# Side-chain swaps in a minibinder for a gamma-glutamylcyclotransferase

The target is glutathione-specific gamma-glutamylcyclotransferase from a Rhodospirillaceae bacterium.

Target sequence: MAREHWVFGYGSLMWQPDFPYVERRPALLTGWHRAHALYSTLSWGSAARPGLILTLVPGGECLGSVFRVAPGHWWRTQGYLRRREAAYRHILVPVHTRQGIVSALTFAADPRHPRYVGKQPLARGAMLVAQGEGRNGTSRGYLAGTISAIRGIGGQPEPALQRLQAKVGVIGKKIH

Starting binder: MRRSENSPDFLELLKDAAEMVFGGKDEEFGIAMFRELVDADDVNEAARAEVKKHGKKPLSKRGQLSARIAVRLLRKYLAK

Computed backbone of the complex, before any changes:
């Protein structure tokens, strides 16, 4: 059996992986769905302007991207992802691609983490996303980038993401 | 140019703020509370006083943060 190293991205990794990879495929993860359930206080939010970003939570399915990392880059990539995705549980999951099932590293909700807040009511989520601003960008940008990436691989963004983007837009027009 | 506190857009922001903190409960109280909080020097202290005055449960730490975020957005609307 060939040792292959895959990473499954469902959020910012889909448009900003920031690690070397030799292949990228659309991929469906069953048994998990993405949800805005993690506070962002550094990358896509700050202490003064906290944001809200995605986690994987049990149930449903999640269309994302899976990235194959060359063996020579895997150790360094794991180190990078350990730091970037420190707020998550790191798990191996089977994901379905057009070329077959691959085993991929991904980042699931960690309910014990202080920044894990769980699913939020639409108004609260939208207000956080509308004003979240951090080192890498805004929570608005994180949401818009994820929606764009899903569409870019031929998928339809989940209704929850579309409702959130619509509400964030309404709030943004009122305050800008 | 300063926006009106009586505009439909401001009322909708007040409803959103109330929902953010109270989760669809106590909408009328929440709206009234946030009308007081937009002019408060210390949002958390003012929110604490309002919930106590009206016999409501104290806000959690997350509720207090939510109240500060909501007031910032309401003030940003009014400042335009």
């Amino acid at each position: 059996m060939a040792r292959e190293h895959w990473v499954f991205g469902y959020g910012s990794l889909m448009w900003q992986p920031d690690f070397p990879y030799v292949e990228r495929r659309p991929a469906l993860l069953t048994g998990w769905h993405r949800a805005h359930a993690l506070y962002s206080t550094l990358s896509w939010g700050s202490a003064a302007r906290p944001g809200l970003i995605l986690t994987l939570v049990p149930g449903g399915e999640c269309l994302g991207s899976v990235f194959r990392v060359a063996p020579g880059h895997w150790w360094r990539t794991q180190g990078y992802l350990r730091r970037r995705e420190a707020a998550y549980r790191h798990i191996l999951v089977p994901v379905h691609t057009r070329q077959g099932i691959v085993s991929a590293l991904t980042f699931a909700a960690d309910p014990r983490h202080p920044r894990y807040v769980g699913k939020q009511p639409l108004a609260r989520g939208a207000m956080l996303v509308a004003q979240g601003e951090g080192r890498n960008g805004t929570s608005r940008g994180y949401l818009a980038g994820t929606i764009s990436a899903i569409r870019g691989i031929g998928g339809q963004p989940e209704p929850a993401l579309q409702r959130l983007q619509a509400k964030v837009g309404v709030i943004g027009k009122k305050i800008h | 140019m300063r926006r009106s506190e009586n505009s439909p857009d401001f009322l909708e922001l007040l409803k959103d703020a109330a929902e953010m903190v109270f989760g669809g409960k106590d909408e009328e109280f929440g709206i009234a509370m946030f009308r007081e909080l937009v002019d408060a020097d210390d949002v958390n202290e003012a929110a604490r006083a309002e919930v106590k005055k009206h016999g409501k449960k104290p806000l959690s730490k997350r509720g207090q943060l939510s109240a500060r975020i909501a007031v910032r957005l309401l003030r940003k609307y009014l400042a335009k």

Every structure and binding effect described here is predicted by computation rather than measured.

## Helices 1 and 4

Binder D16 forms a salt bridge with target K167, while binder R62 and K76 lie against target V117 and I175, respectively. Could D16A, R62F and K76D together tighten the hold?

Result: No, a looser hold is predicted than for the reference, the best design so far. The mutant cannot be placed reliably on the target. Losing the salt bridge may contribute.

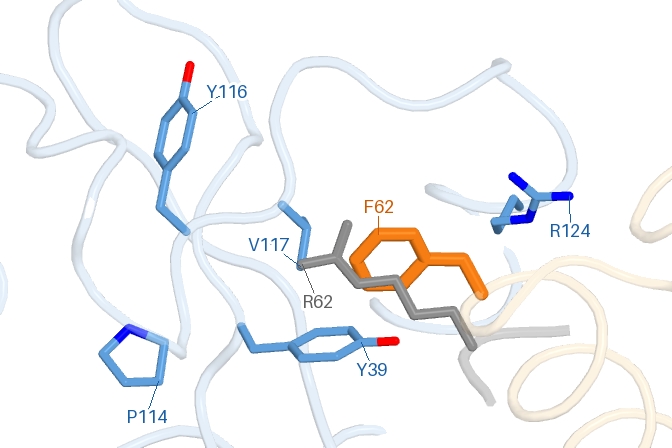
R62F near target Y39, V117 and R124, with the old side chain gray, the new one orange and target residues blue. In every panel, a dashed line is a polar contact in that particular model; the text counts only contacts that most of the models share.

Binder L13 touches target K174, binder M20 covers target R124, M127 and L128, and binder R72 sits near the like-charged target R49. Should L13A, M20A and R72H be avoided?

Result: Yes, as a set, since predicted binding drops. The mutant's position is uncertain, perhaps because two alanines remove considerable nonpolar surface.

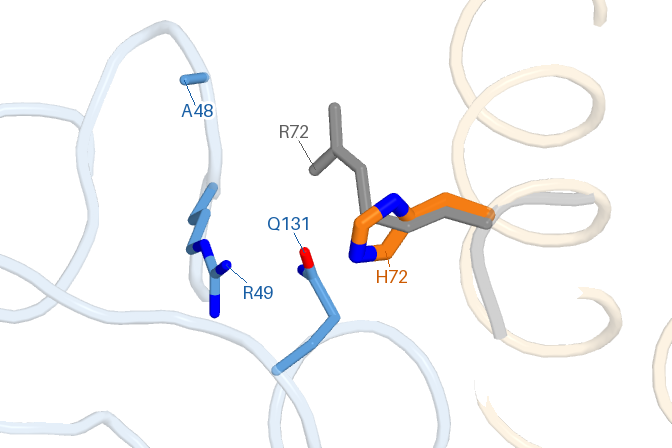
R72H, overlaid on the reference pose, near target A48, R49 and Q131.

What affinity change is expected from D16V alone, which replaces the partner of target K167?

Result: A predicted decrease, with no dependable binding arrangement. Neither valine nor the earlier alanine can pair with lysine, suggesting that this negative charge helps anchor helix 1.

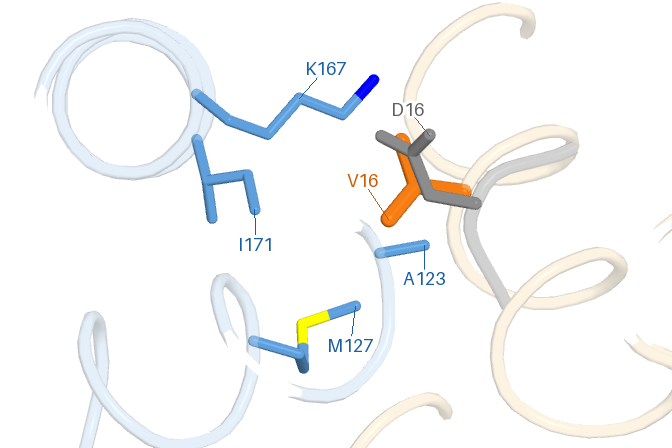
D16V near target A123, M127, K167 and I171.

## Helix 2, the contact face and the C-terminal end

Binder M33, in helix 2, has no lasting contact with the target. Is M33F a help, a hindrance or neither?

Result: Neither, really, in the prediction. Phenylalanine also stays out of the interface, and the reference is unchanged.

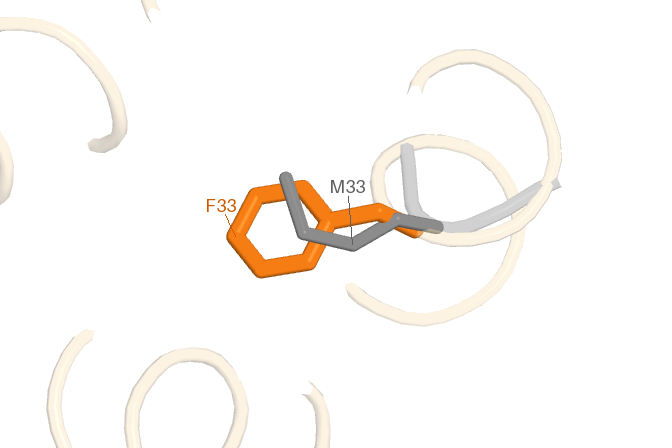
M33F, with no target residue close enough to draw.

Binder E19 rests on target A123, and binder L73 on target M127 and Q131. Would E19S with L73N help or hurt?

Result: They are predicted to hurt, leaving the docking in doubt. Polar asparagine may suit the methionine poorly, though the serine could also be responsible.

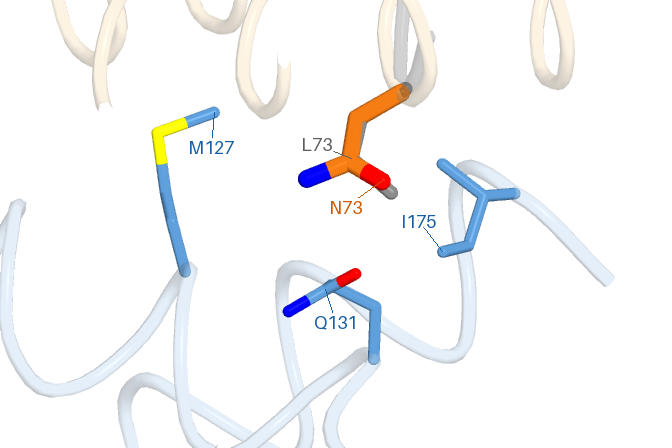
L73N, overlaid on the reference pose, near target M127, Q131 and I175.

Binder Y77, in helix 4, leans on target K174. What happens to binding with Y77H?

Result: Predicted binding stays about level. Histidine hydrogen-bonds to that lysine's backbone, possibly offsetting the lost packing. The reference keeps tyrosine.

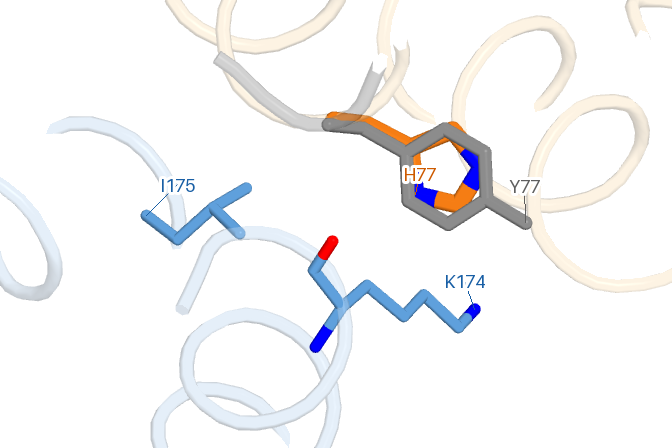
Y77H beside target K174 and I175.

Binder D9 touches target K174, binder L73 meets target M127 and Q131, and binder K80 hydrogen-bonds to the backbone of target H176. Could D9E, L73F and K80M give a tighter hold?

Result: No, the modelled hold is looser, and no trustworthy placement emerges. Position 73 may need leucine's shape as well as its nonpolar character, but neither swap there is tested alone.

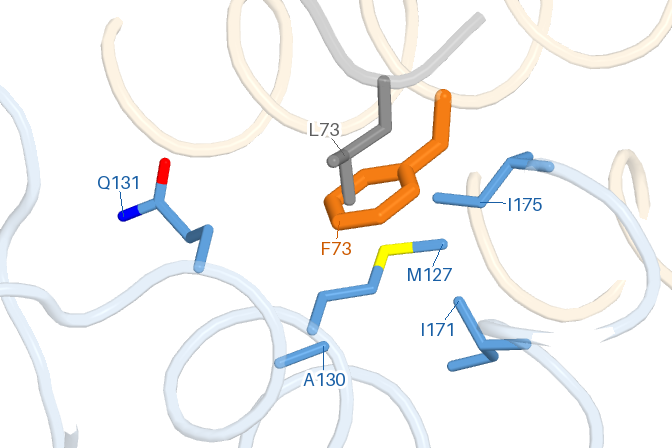
L73F among target M127, Q131, I171 and I175.

Binder L13, E19 and R72 neighbor target K174, A123 and R49, respectively. Should the combination L13R, E19A and R72M be avoided?

Result: Yes, computed binding falls, and where the mutant sits is unclear. Arginine at 13 might be repelled by the target lysine, among other possible causes.

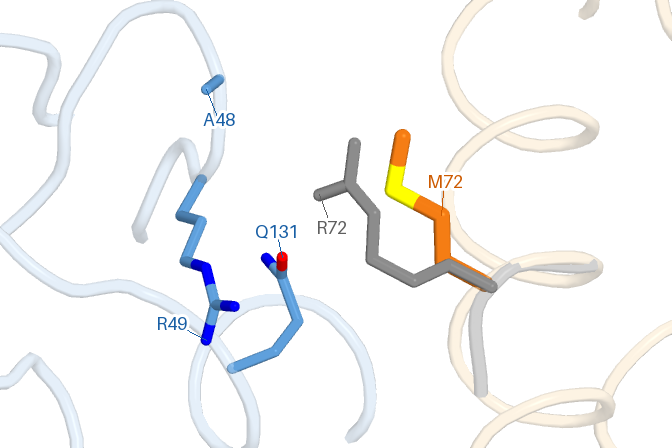
R72M, overlaid on the reference pose, near target A48, R49 and Q131.

Binder M20 contacts target R124, M127 and L128, binder I69 contacts target P50 and Q131, and binder R72 lies near target R49. What affinity change is expected from M20W, I69G and R72Q?

Result: A predicted decrease, without a convincing pose. Tryptophan may crowd its site, while glycine removes a packing side chain and tends to destabilize helices.

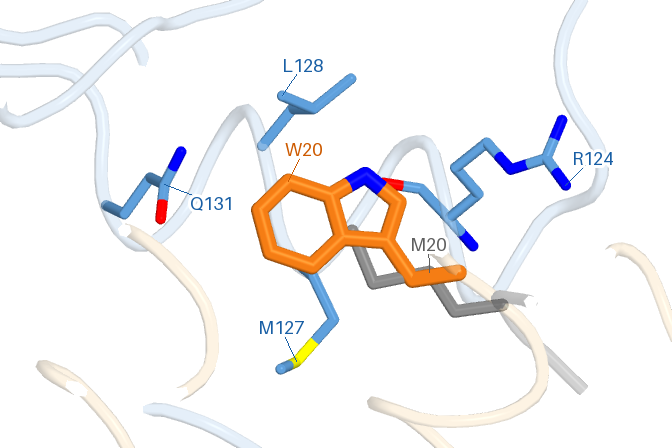
M20W beside target R124, M127, L128 and Q131.

## Around target R124 and R49

Binder S66, in helix 4, hydrogen-bonds to target R124, while binder E45, in helix 3, makes no steady contact. What is the verdict on E45K with S66D?

Result: A large predicted help, and this mutant becomes the reference. Binder D66 forms a salt bridge with target R124, which binder R62 now also touches despite their like charges. The bridge is the likeliest explanation, although binder K45, still outside the interface, could contribute.

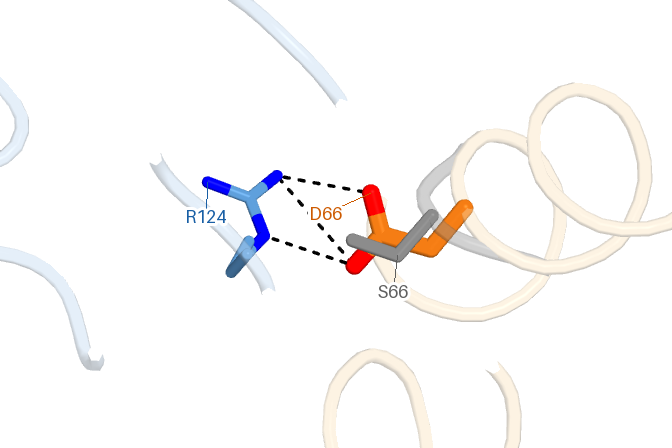
S66D beside target R124.

In this reference, binder R72 hydrogen-bonds to target Q131 while remaining near target R49. Binder D9 and E19 still touch target K174 and A123. Would D9E, E19W and R72E help or hurt?

Result: Together they hurt predicted binding. Binder E72 gains a salt bridge with target R49 but lacks the hydrogen bond, and binder E9 and W19 only graze their partners. The new charge pair apparently cannot cover those losses.

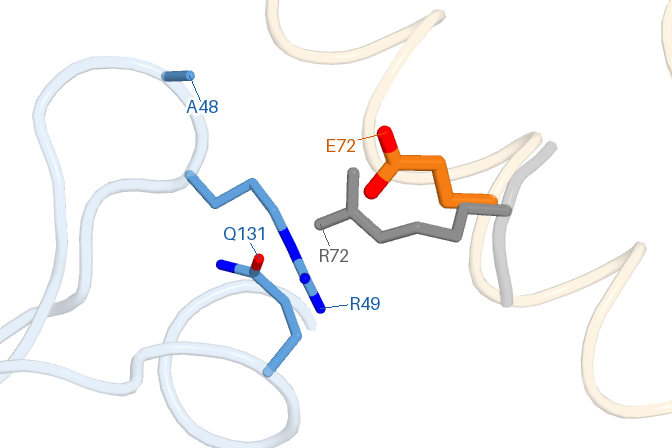
R72E near target A48, R49 and Q131.

## Positions away from the target

Binder E36, in helix 2, has no persistent target partner. What happens to binding with E36V?

Result: Predicted binding increases, and the swap joins the reference. Valine makes no steady contact either, so the contacts do not explain the gain.

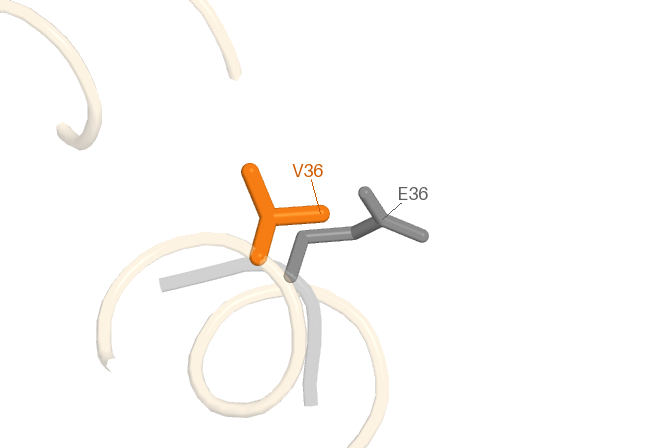
E36V, with no target residue near enough to show.

Binder E5, in a loop, and binder R35 and D39, in helix 2, likewise lack stable target contacts. Could E5M, R35K and D39N tighten the hold?

Result: No, a much looser hold is predicted. The new side chains stay off the target, yet the binder shifts. Its M20 loses target L128, its I69 loses target P50, and its R72 loses the hydrogen bond to target Q131. The effect is presumably indirect.

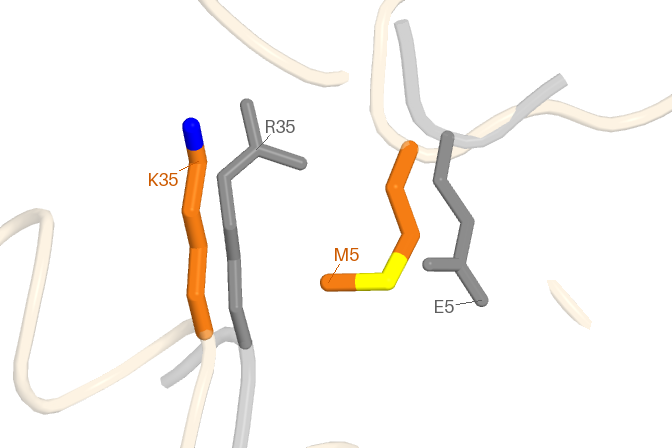
E5M and R35K, with no target residue within drawing range.

## Back to helices 4 and 1

Binder R72 hydrogen-bonds to target Q131 close to the positive target R49. Should R72Q on its own be avoided?

Result: Yes, predicted binding drops sharply. Glutamine only brushes target A48 and Q131. Arginine's reach and hydrogen bond seem to outweigh any repulsion, consistent with the poorer showing of every mutant that replaces it.

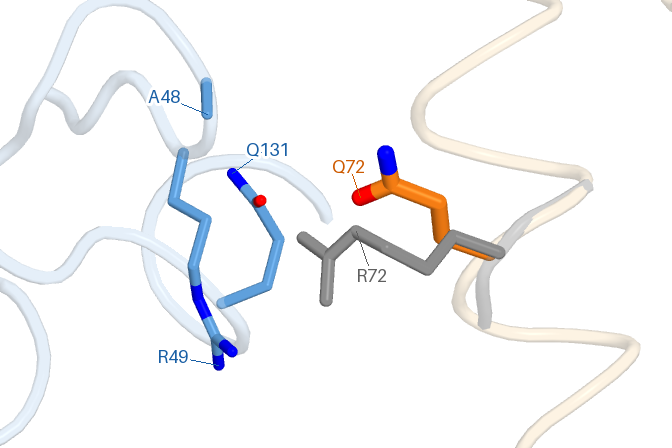
R72Q near target A48, R49 and Q131.

In helix 4, binder R62 sits near the like-charged target R124, and binder L65 rests on target P50. Binder D39 remains outside the interface. What affinity change is expected from D39N, R62V and L65Q?

Result: A predicted increase, and all three swaps enter the reference. Binder V62 lightly touches target Y39 and R124, binder Q65 skims target A47 and P50, and binder L73 gains contact with target I175. Relief of repulsion may help, but no swap is isolated. Since D39N also appears in a much weaker mutant, its own effect is unresolved.

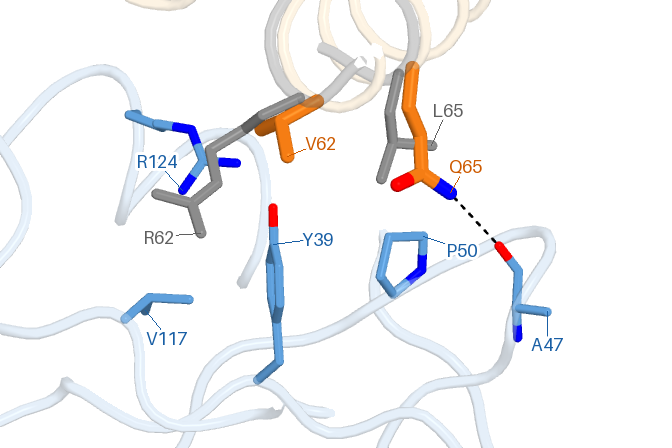
R62V and L65Q near target Y39, A47, P50 and R124.

In helix 1, binder L13 lies against target K174, and binder E19 against target A123. Are L13I and E19D together a help, a hindrance or neither?

Result: A large predicted hindrance, so the reference stands. Both contacts survive, but binder L73 loses target I175. Isoleucine and aspartate favor helices less than the residues they replace, which might disturb the fit.

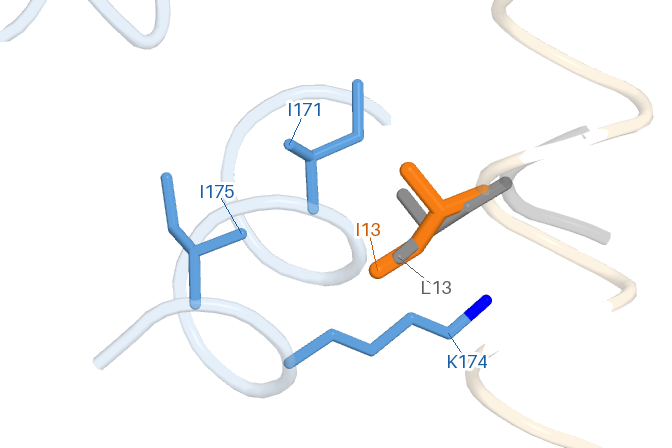
L13I near target I171, K174 and I175.

## What this target wants

The best design carries E36V, D39N, E45K, R62V, L65Q and S66D. It is predicted to bind far better than the starting binder, with a confidently modelled interface.

Final binder: MRRSENSPDFLELLKDAAEMVFGGKDEEFGIAMFRVLVNADDVNKAARAEVKKHGKKPLSKVGQQDARIAVRLLRKYLAK

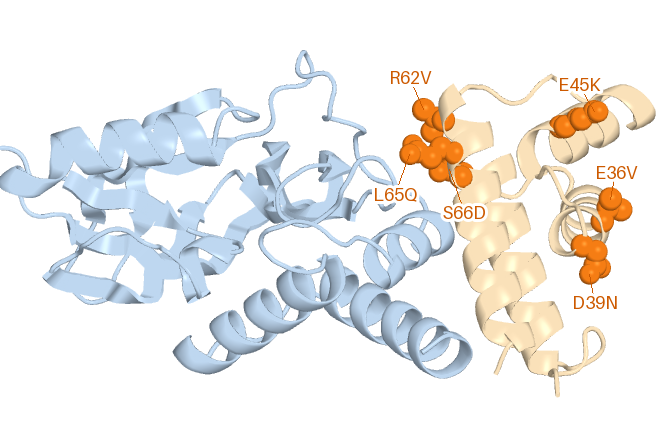
The final complex, with the target pale blue, the binder pale orange and changed side chains as orange spheres.

The predictions favor aspartates at binder positions 16 and 66, pairing with target K167 and R124, and arginine at binder position 72, reaching target Q131. They also favor keeping the binder's nonpolar L13, M20, I69 and L73, which cover target K174, M127, L128, P50 and I175, although that evidence comes from combined swaps. Binder E19 and K80 appear worth retaining on similar grounds, and position 77 accepts tyrosine or histidine.

The models argue against removing the charge at binder position 16, replacing binder R72 merely because a like charge is nearby, or assuming that swaps away from the target are harmless.